Substitutions in a minibinder against a putative bacterial transposase

The target was a putative transposase from bacteria.

Target sequence: MQRAFKVTLIPNHNQQVLINKTIGCARYVYNRFLALKQELYATEQKTLNYNACSQQLTILKKEIEWLKEVDKFALQNSLKNLETAYKNFFTDLKKSKNKKGVGFPRFKKN

Starting binder sequence: MSRIAREARRRVIEAVEGSDISRDIFNRKLDEFLDELEELEGRVSEKRYEMFAFYKAEEVADEMLEEQRRRRQQ

The predicted pose of the binder on its target:
Amino acid sequence: MQRAFKVTLIPNHNQQVLINKTIGCARYVYNRFLALKQELYATEQKTLNYNACSQQLTILKKEIEWLKEVDKFALQNSLKNLETAYKNFFTDLKKSKNKKGVGFPRFKKN
Amino acid sequence: MSRIAREARRRVIEAVEGSDISRDIFNRKLDEFLDELEELEGRVSEKRYEMFAFYKAEEVADEMLEEQRRRRQQ
């Protein structure tokens, strides 16, 4: 007797572990570089673009071994999402004349 | 021109320094950028205006380089 249709929709234990690691690493990278962007701007009024973040991510992966366990494109996608969040903020700022709805990019929660 | 706008202009110039960008691309993109800053100034807090100006300056420089690259491929 075979019940294959449900098995193909549910990841096995090892797949679930990798998925959770990937989500956690992607969130960590997003938040780490958001903090770096904010600190650099607050202290030096300098900006940090996607390419600079990508170069720093390569360095960070040499220091943090568990970041190497996940797909590099998932981590790069986090940096692109952060870039998009900044672009969306500035686009909304131009459209919104002093509205409260325009907010800085926010840290991601667990 | 305000202090923030002057610094943003300087950052565009610095970001493309040494690149082979035609004067017409540079002047047009820079003029568009400075017009955008003038329209925004006074409509948002100075802190938000400064962030916009400095982040936009980097984007404008990238757009200048990209437009020059496209022109060379014609």

All structures and outcomes described here came from calculation, and none was measured in the laboratory.

The first round changed R to Q at position 11, in the binder's first helix. The variant scored far below the starting design, which remained the incumbent. R11 had made a hydrogen bond to the backbone of target Q45, and with glutamine no reliable complex was predicted. The shorter, uncharged side chain may have been a poor substitute for arginine's long reach.

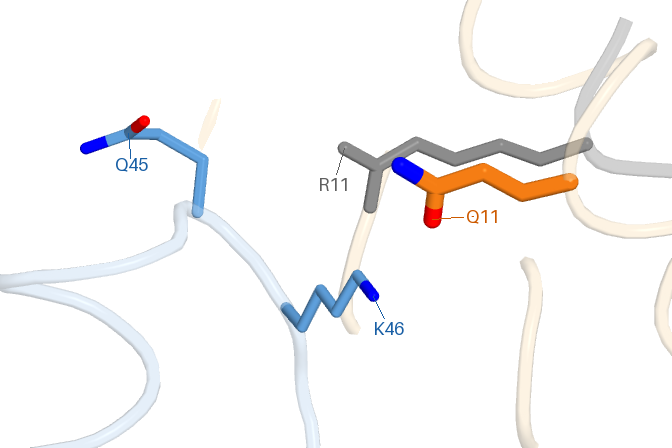
R to Q at binder position 11, with the old side chain in gray, the new one in orange, and target Q45 and K46 in blue. Each close-up shows one of several predicted models, with close polar atoms joined by dashes; some don't hold up in repeat predictions, and the text doesn't count them.

The second round changed F to L at position 52, in the third helix, and was predicted to diminish binding greatly. F52 had rested against target F90 and K94, whereas the variant could not be placed with confidence. Leucine is also hydrophobic, so the broad face of the ring was probably what was missed.

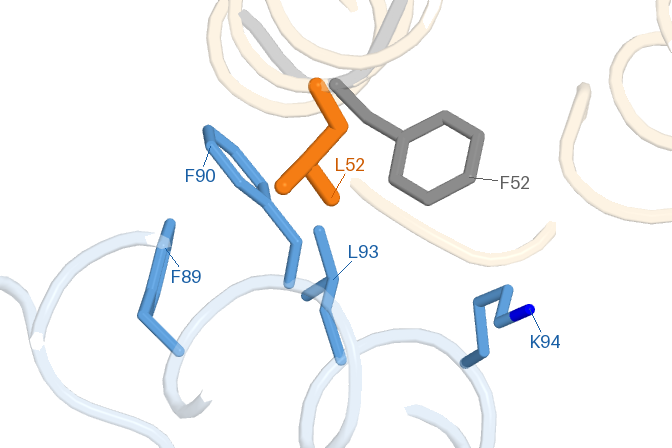
F to L at binder position 52, overlaid on the earlier pose, with target F89, F90, L93 and K94.

Next came M to F at position 51, which the calculation strongly disfavored. M51, also in the third helix, had lain among target Y41, F90 and F104, with its backbone hydrogen bonded to Y41. The variant had no dependable binding mode. Although aromatic neighbors might seem to invite another ring, the space between them may have been too tight for one.

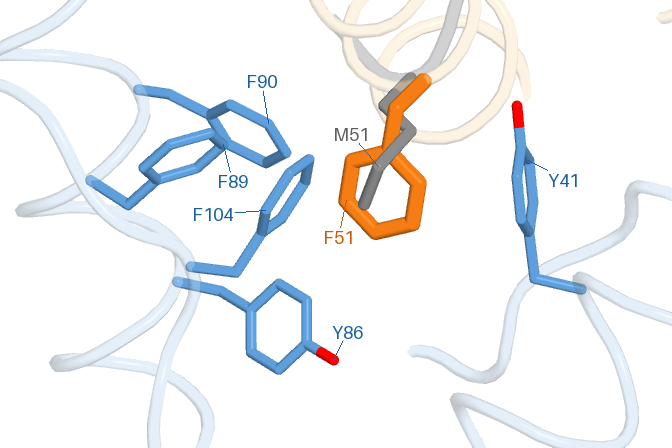
M to F at binder position 51, with target Y41, Y86, F89, F90 and F104.

In round four, E to Y at position 58 came out far behind in the prediction. From the third helix, E58 had formed hydrogen bonds with T47 and N49 in a target loop. No convincing complex emerged with tyrosine, suggesting that a bulky ring with one hydroxyl could not stand in for a carboxylate at this polar site.

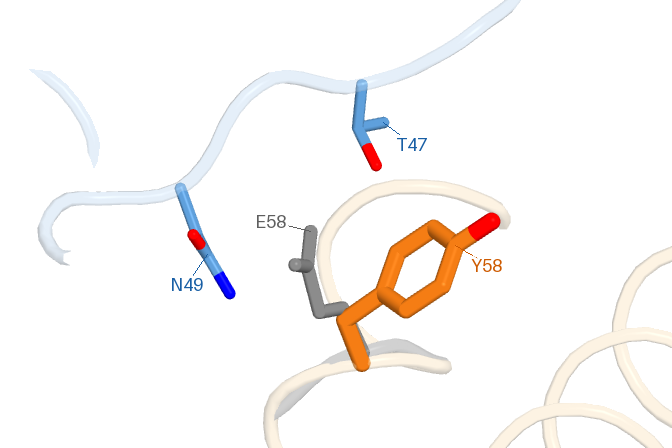
E to Y at binder position 58, overlaid on the earlier pose, with target T47 and N49.

Round five combined V to L at position 44, in a binder loop, with K to F at position 56, in the third helix. The pair scored below the incumbent. V44 had only grazed target L93, while L44 lay against L93, K97 and N98. F56 met target F90 and removed a positive charge from beside target K94. Elsewhere, binder F54 and Y55 gained contacts with target Q45 and K87, respectively, but Y55 left target Y41 and T47, and binder E58 lost its hydrogen bond to target N49. These losses may have outweighed the new packing, though neither substitution was tested alone.

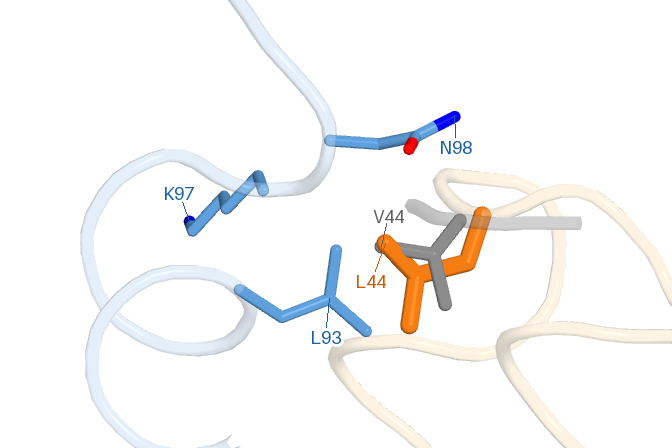
V to L at binder position 44, with target L93, K97 and N98.

The sixth round tried E to M at position 58, a change predicted to be highly deleterious. The variant found no well-defined position on the target. Methionine is close to glutamate in size but cannot reproduce its hydrogen bonds to target T47 and N49. Taken with the tyrosine result, this pointed to a need for the carboxylate itself.

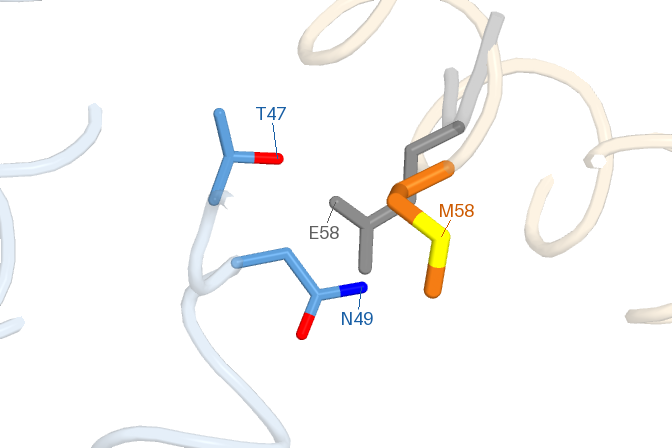
E to M at binder position 58, with target T47 and N49.

Round seven paired R to Y at position 11 with Y to M at position 55, and scored far below the incumbent, still the starting design. No trustworthy complex was obtained. The pair removed both the arginine that reached target Q45 and a third-helix ring that touched target Y41, T47, Y86 and F90. Either loss could have been responsible.

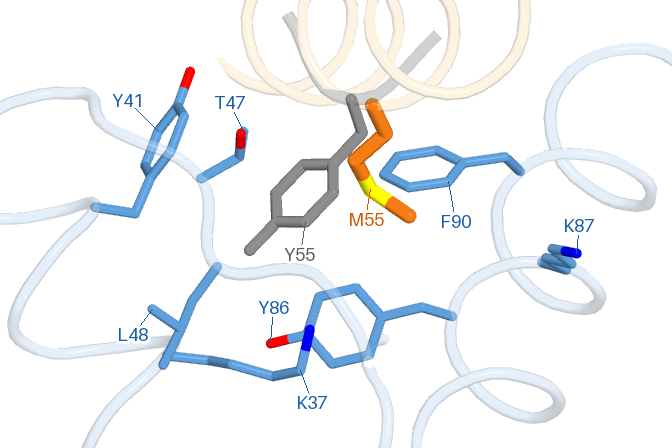
Y to M at binder position 55, overlaid on the earlier pose, with target residues including Y41, T47, Y86 and F90.

Round eight paired I to L at position 4 with E to Y at position 59, and came out ahead in the prediction. Position 4, in the first helix, had no consistent target contact before or after. E59, in the third helix, had none either, but Y59 settled against target E83, Y86, K87 and F90. Binder L40 and F52 also gained contact with target L93, and binder M51 exchanged target F90 for F89. The hydrogen bonds from binder R11 to the target Q45 backbone and from the M51 backbone to target Y41 were lost, so the former alone probably did not explain round one.

Tyrosine plausibly helped by covering more of the target helix and removing a negative charge near target E83, although its effect was not separated from that of binder L4. Both substitutions were carried forward in the new incumbent.

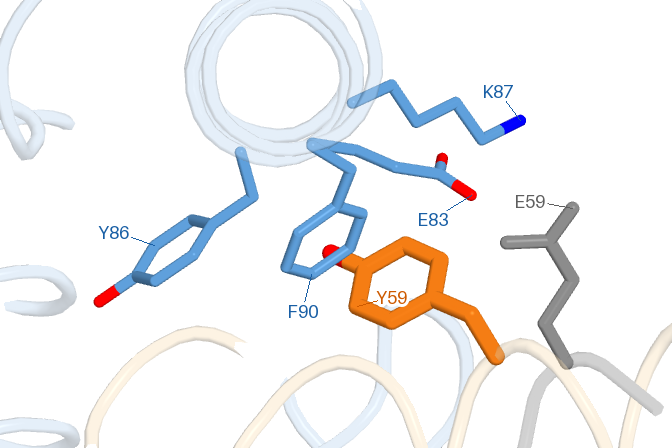
E to Y at binder position 59, with target E83, Y86, K87 and F90.

The ninth round changed R to M at position 48 and F to I at position 52, both in the third helix. The calculation heavily disfavored the combination. In the incumbent, R48 lay against target F89 and L93, and F52 against target F90, L93 and K94; the variant's placement was uncertain. The result agreed with round two in suggesting a need for the ring at position 52, but losing the arginine may also have mattered.

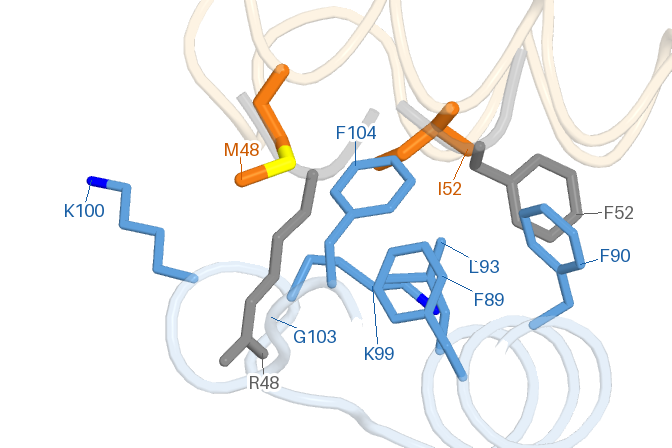
R to M at binder position 48 and F to I at position 52, with target residues including F89, F90, L93 and F104.

In round ten, M to I at position 51 and K to V at position 56 were together predicted to diminish binding sharply. Binder M51 had contacted target Y41, F89 and F104, and binder K56 had leaned on target F90 despite the like charge of nearby K94. The variant gave no credible complex. Both new residues branch at the beta carbon, which tends to suit helices poorly and may have disturbed this one.

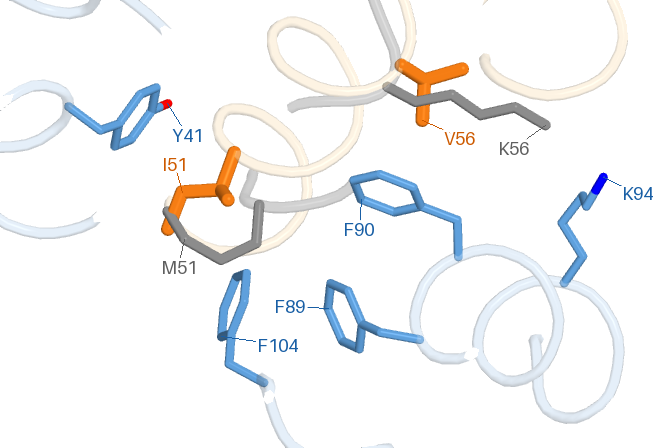
M to I at binder position 51 and K to V at position 56, with target Y41, F89, F90, K94 and F104.

Round eleven changed M to Q at position 51 and was predicted to be roughly neutral, so the incumbent stayed. Q51 kept the contacts with target F89 and F104 but not Y41, and binder Y55 lost a hydrogen bond to the backbone of target K37. Glutamine is polar yet resembles methionine in length and flexibility, which suggested that shape counted for more here than hydrophobicity alone.

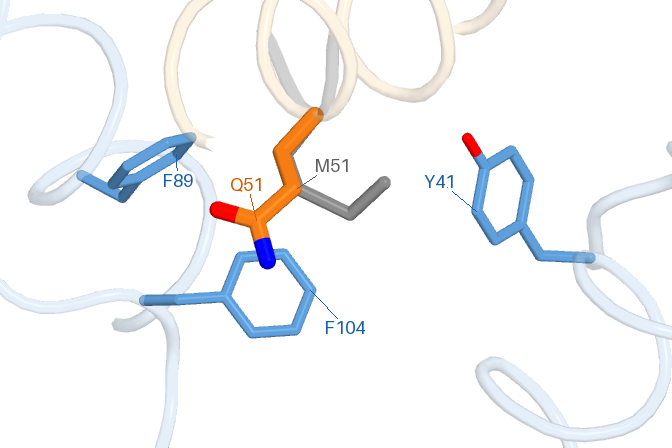
M to Q at binder position 51, with target Y41, F89 and F104.

Round twelve returned to M to F at position 51, now in the binder carrying L4 and Y59. It scored far below the incumbent. Methionine's fit among target Y41, F89 and F104 gave way to an unresolved binding mode. The same outcome in two backgrounds strengthened the inference that a rigid ring was too large for this site.

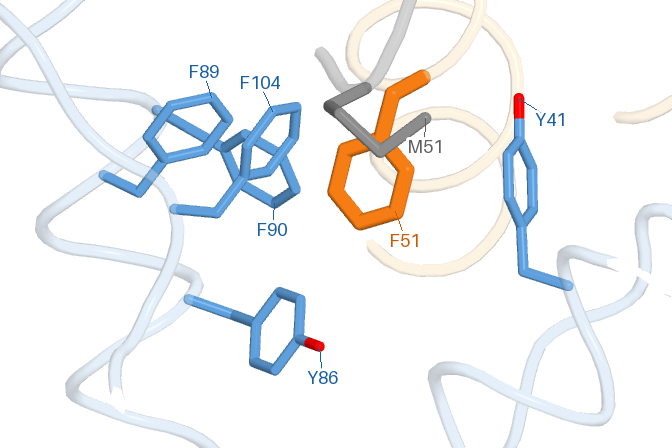
M to F at binder position 51, among target Y41, Y86, F89, F90 and F104.

The thirteenth round made two third-helix substitutions, Y to W at position 59 and D to Y at position 62, and came out far behind in the prediction. Y59 had covered target E83, Y86, K87 and F90, while D62 had only brushed target N49. The variant could not be positioned reliably. Either larger side chain might have crowded the interface, but the contacts did not establish a cause.

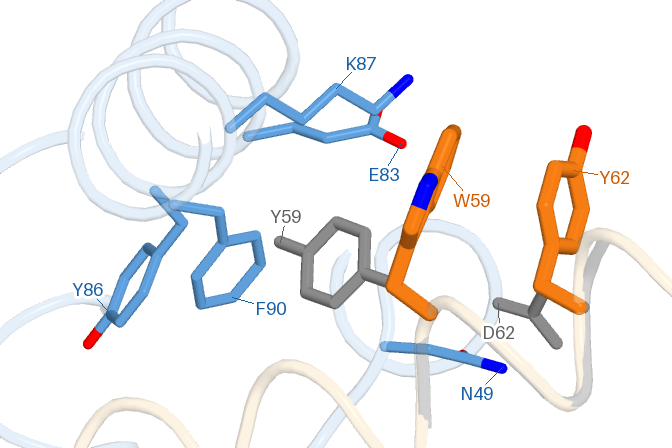
Y to W at binder position 59 and D to Y at position 62, overlaid on the earlier pose, with target N49, E83, Y86, K87 and F90.

In round fourteen, Y to E at position 55 was strongly disfavored by the calculation. Y55 had nestled against target Y86, F90 and F104 and hydrogen bonded to the backbone of target K37. E55 formed a salt bridge with K37 and touched target T47, Y86 and F90. Binder K47 and R48 picked up target F104, and binder R11 regained its hydrogen bond, but binder M51 lost target Y41 and binder F54 lost target Q45 and K46. A salt bridge apparently could not repay the cost of replacing a ring with a charge in aromatic surroundings.

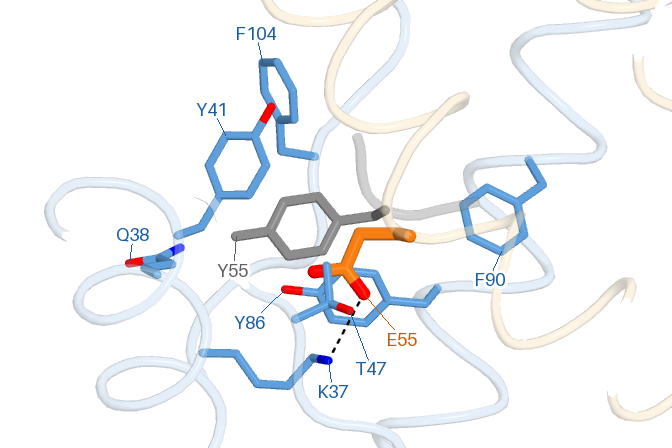
Y to E at binder position 55, with target residues including K37, T47, Y86, F90 and F104.

Round fifteen changed M to L at position 51 and was predicted to boost binding. L51 touched the same target residues as methionine, Y41, F89 and F104, and neighboring binder F52 gained contact with target F89. Leucine may have fitted better because it is less flexible than methionine or glutamine, smaller than phenylalanine and, unlike isoleucine, unbranched at the beta carbon. This variant became the incumbent.

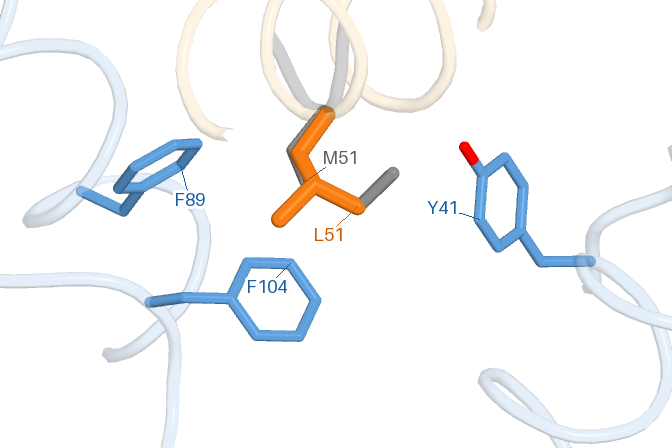
M to L at binder position 51, with target Y41, F89 and F104.

Round sixteen combined L to E at position 40, in the second helix, with R to T at position 43, in the following loop. The pair was predicted to be severely deleterious, and no clear binding mode remained. L40 had rested on target L93, whereas R43 had no persistent target partner. A charge placed against the target leucine was the likelier cause, although the two effects were not separated.

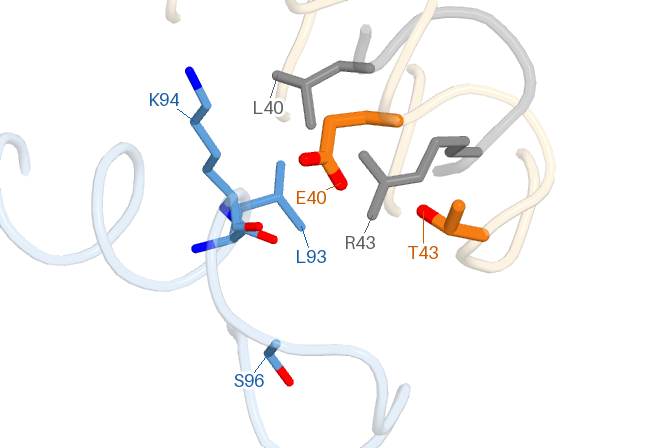
L to E at binder position 40 and R to T at position 43, with target L93, K94 and S96.

Round seventeen tested Y to E at position 55 in the binder carrying L51, and it scored far below the incumbent. Glutamate again formed a salt bridge with target K37 but lacked tyrosine's contacts with target Y41 and F104. Binder R11 and R48 gained interactions, while binder L51, F52 and F54 parted from target Y41, F89 and Q45, respectively. The tyrosine therefore seemed to support its neighbors' packing as well as its own.

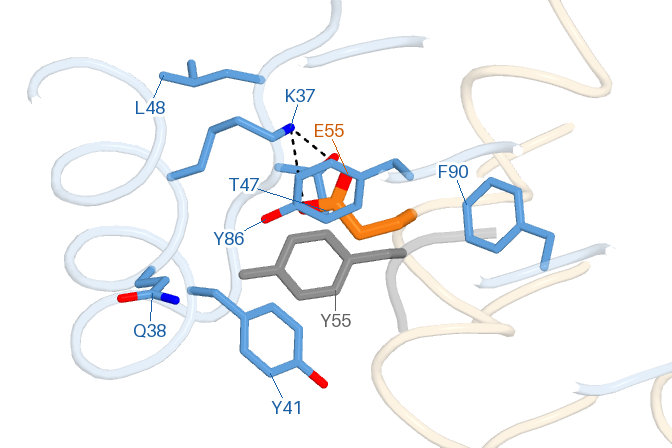
Y to E at binder position 55, with target residues including K37, Y41, T47, Y86 and F90.

The best design overall came from round fifteen and scored far above the start. It carried I to L at position 4, M to L at position 51 and E to Y at position 59.

Final binder sequence: MSRLAREARRRVIEAVEGSDISRDIFNRKLDEFLDELEELEGRVSEKRYELFAFYKAEYVADEMLEEQRRRRQQ

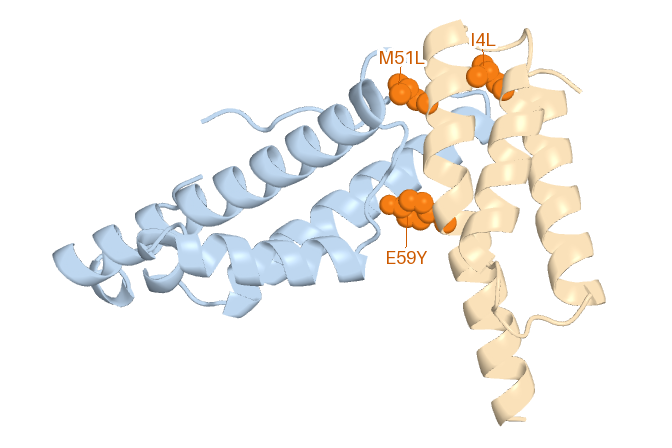
The final complex, with the target in pale blue, the binder in pale orange and the side chains that differ from the start as orange spheres.

Against this target, the predictions favored a third helix that laid closely fitted side chains over target Y41, Y86, F89, F90 and F104. At its center, the binder did best with a medium-sized residue at position 51, preferably leucine, with phenylalanine at 52 and tyrosine at 55. Binder F54 covered target Y41 and the loop from Q45 to T47, while binder Y59 extended the packing and, in the final model, hydrogen bonded to target E83. Around this core, the favored design kept binder E58 beside target T47 and N49, binder R11 reaching target Q45, binder L40 and R48 against target L93, and binder E36, which was never varied, in a salt bridge with target K94.

The predictions argued against phenylalanine at binder position 51, leucine at 52, glutamate at 55, glutamine at 11 and giving up the carboxylate at 58. Less certainly, since these were tried only in pairs, they disfavored beta-branched residues at 51, 52 and 56, larger side chains at 44, 56, 59 and 62, and a charge at 40. New contacts, even a salt bridge, brought no predicted benefit when the packing around binder position 55 was disturbed.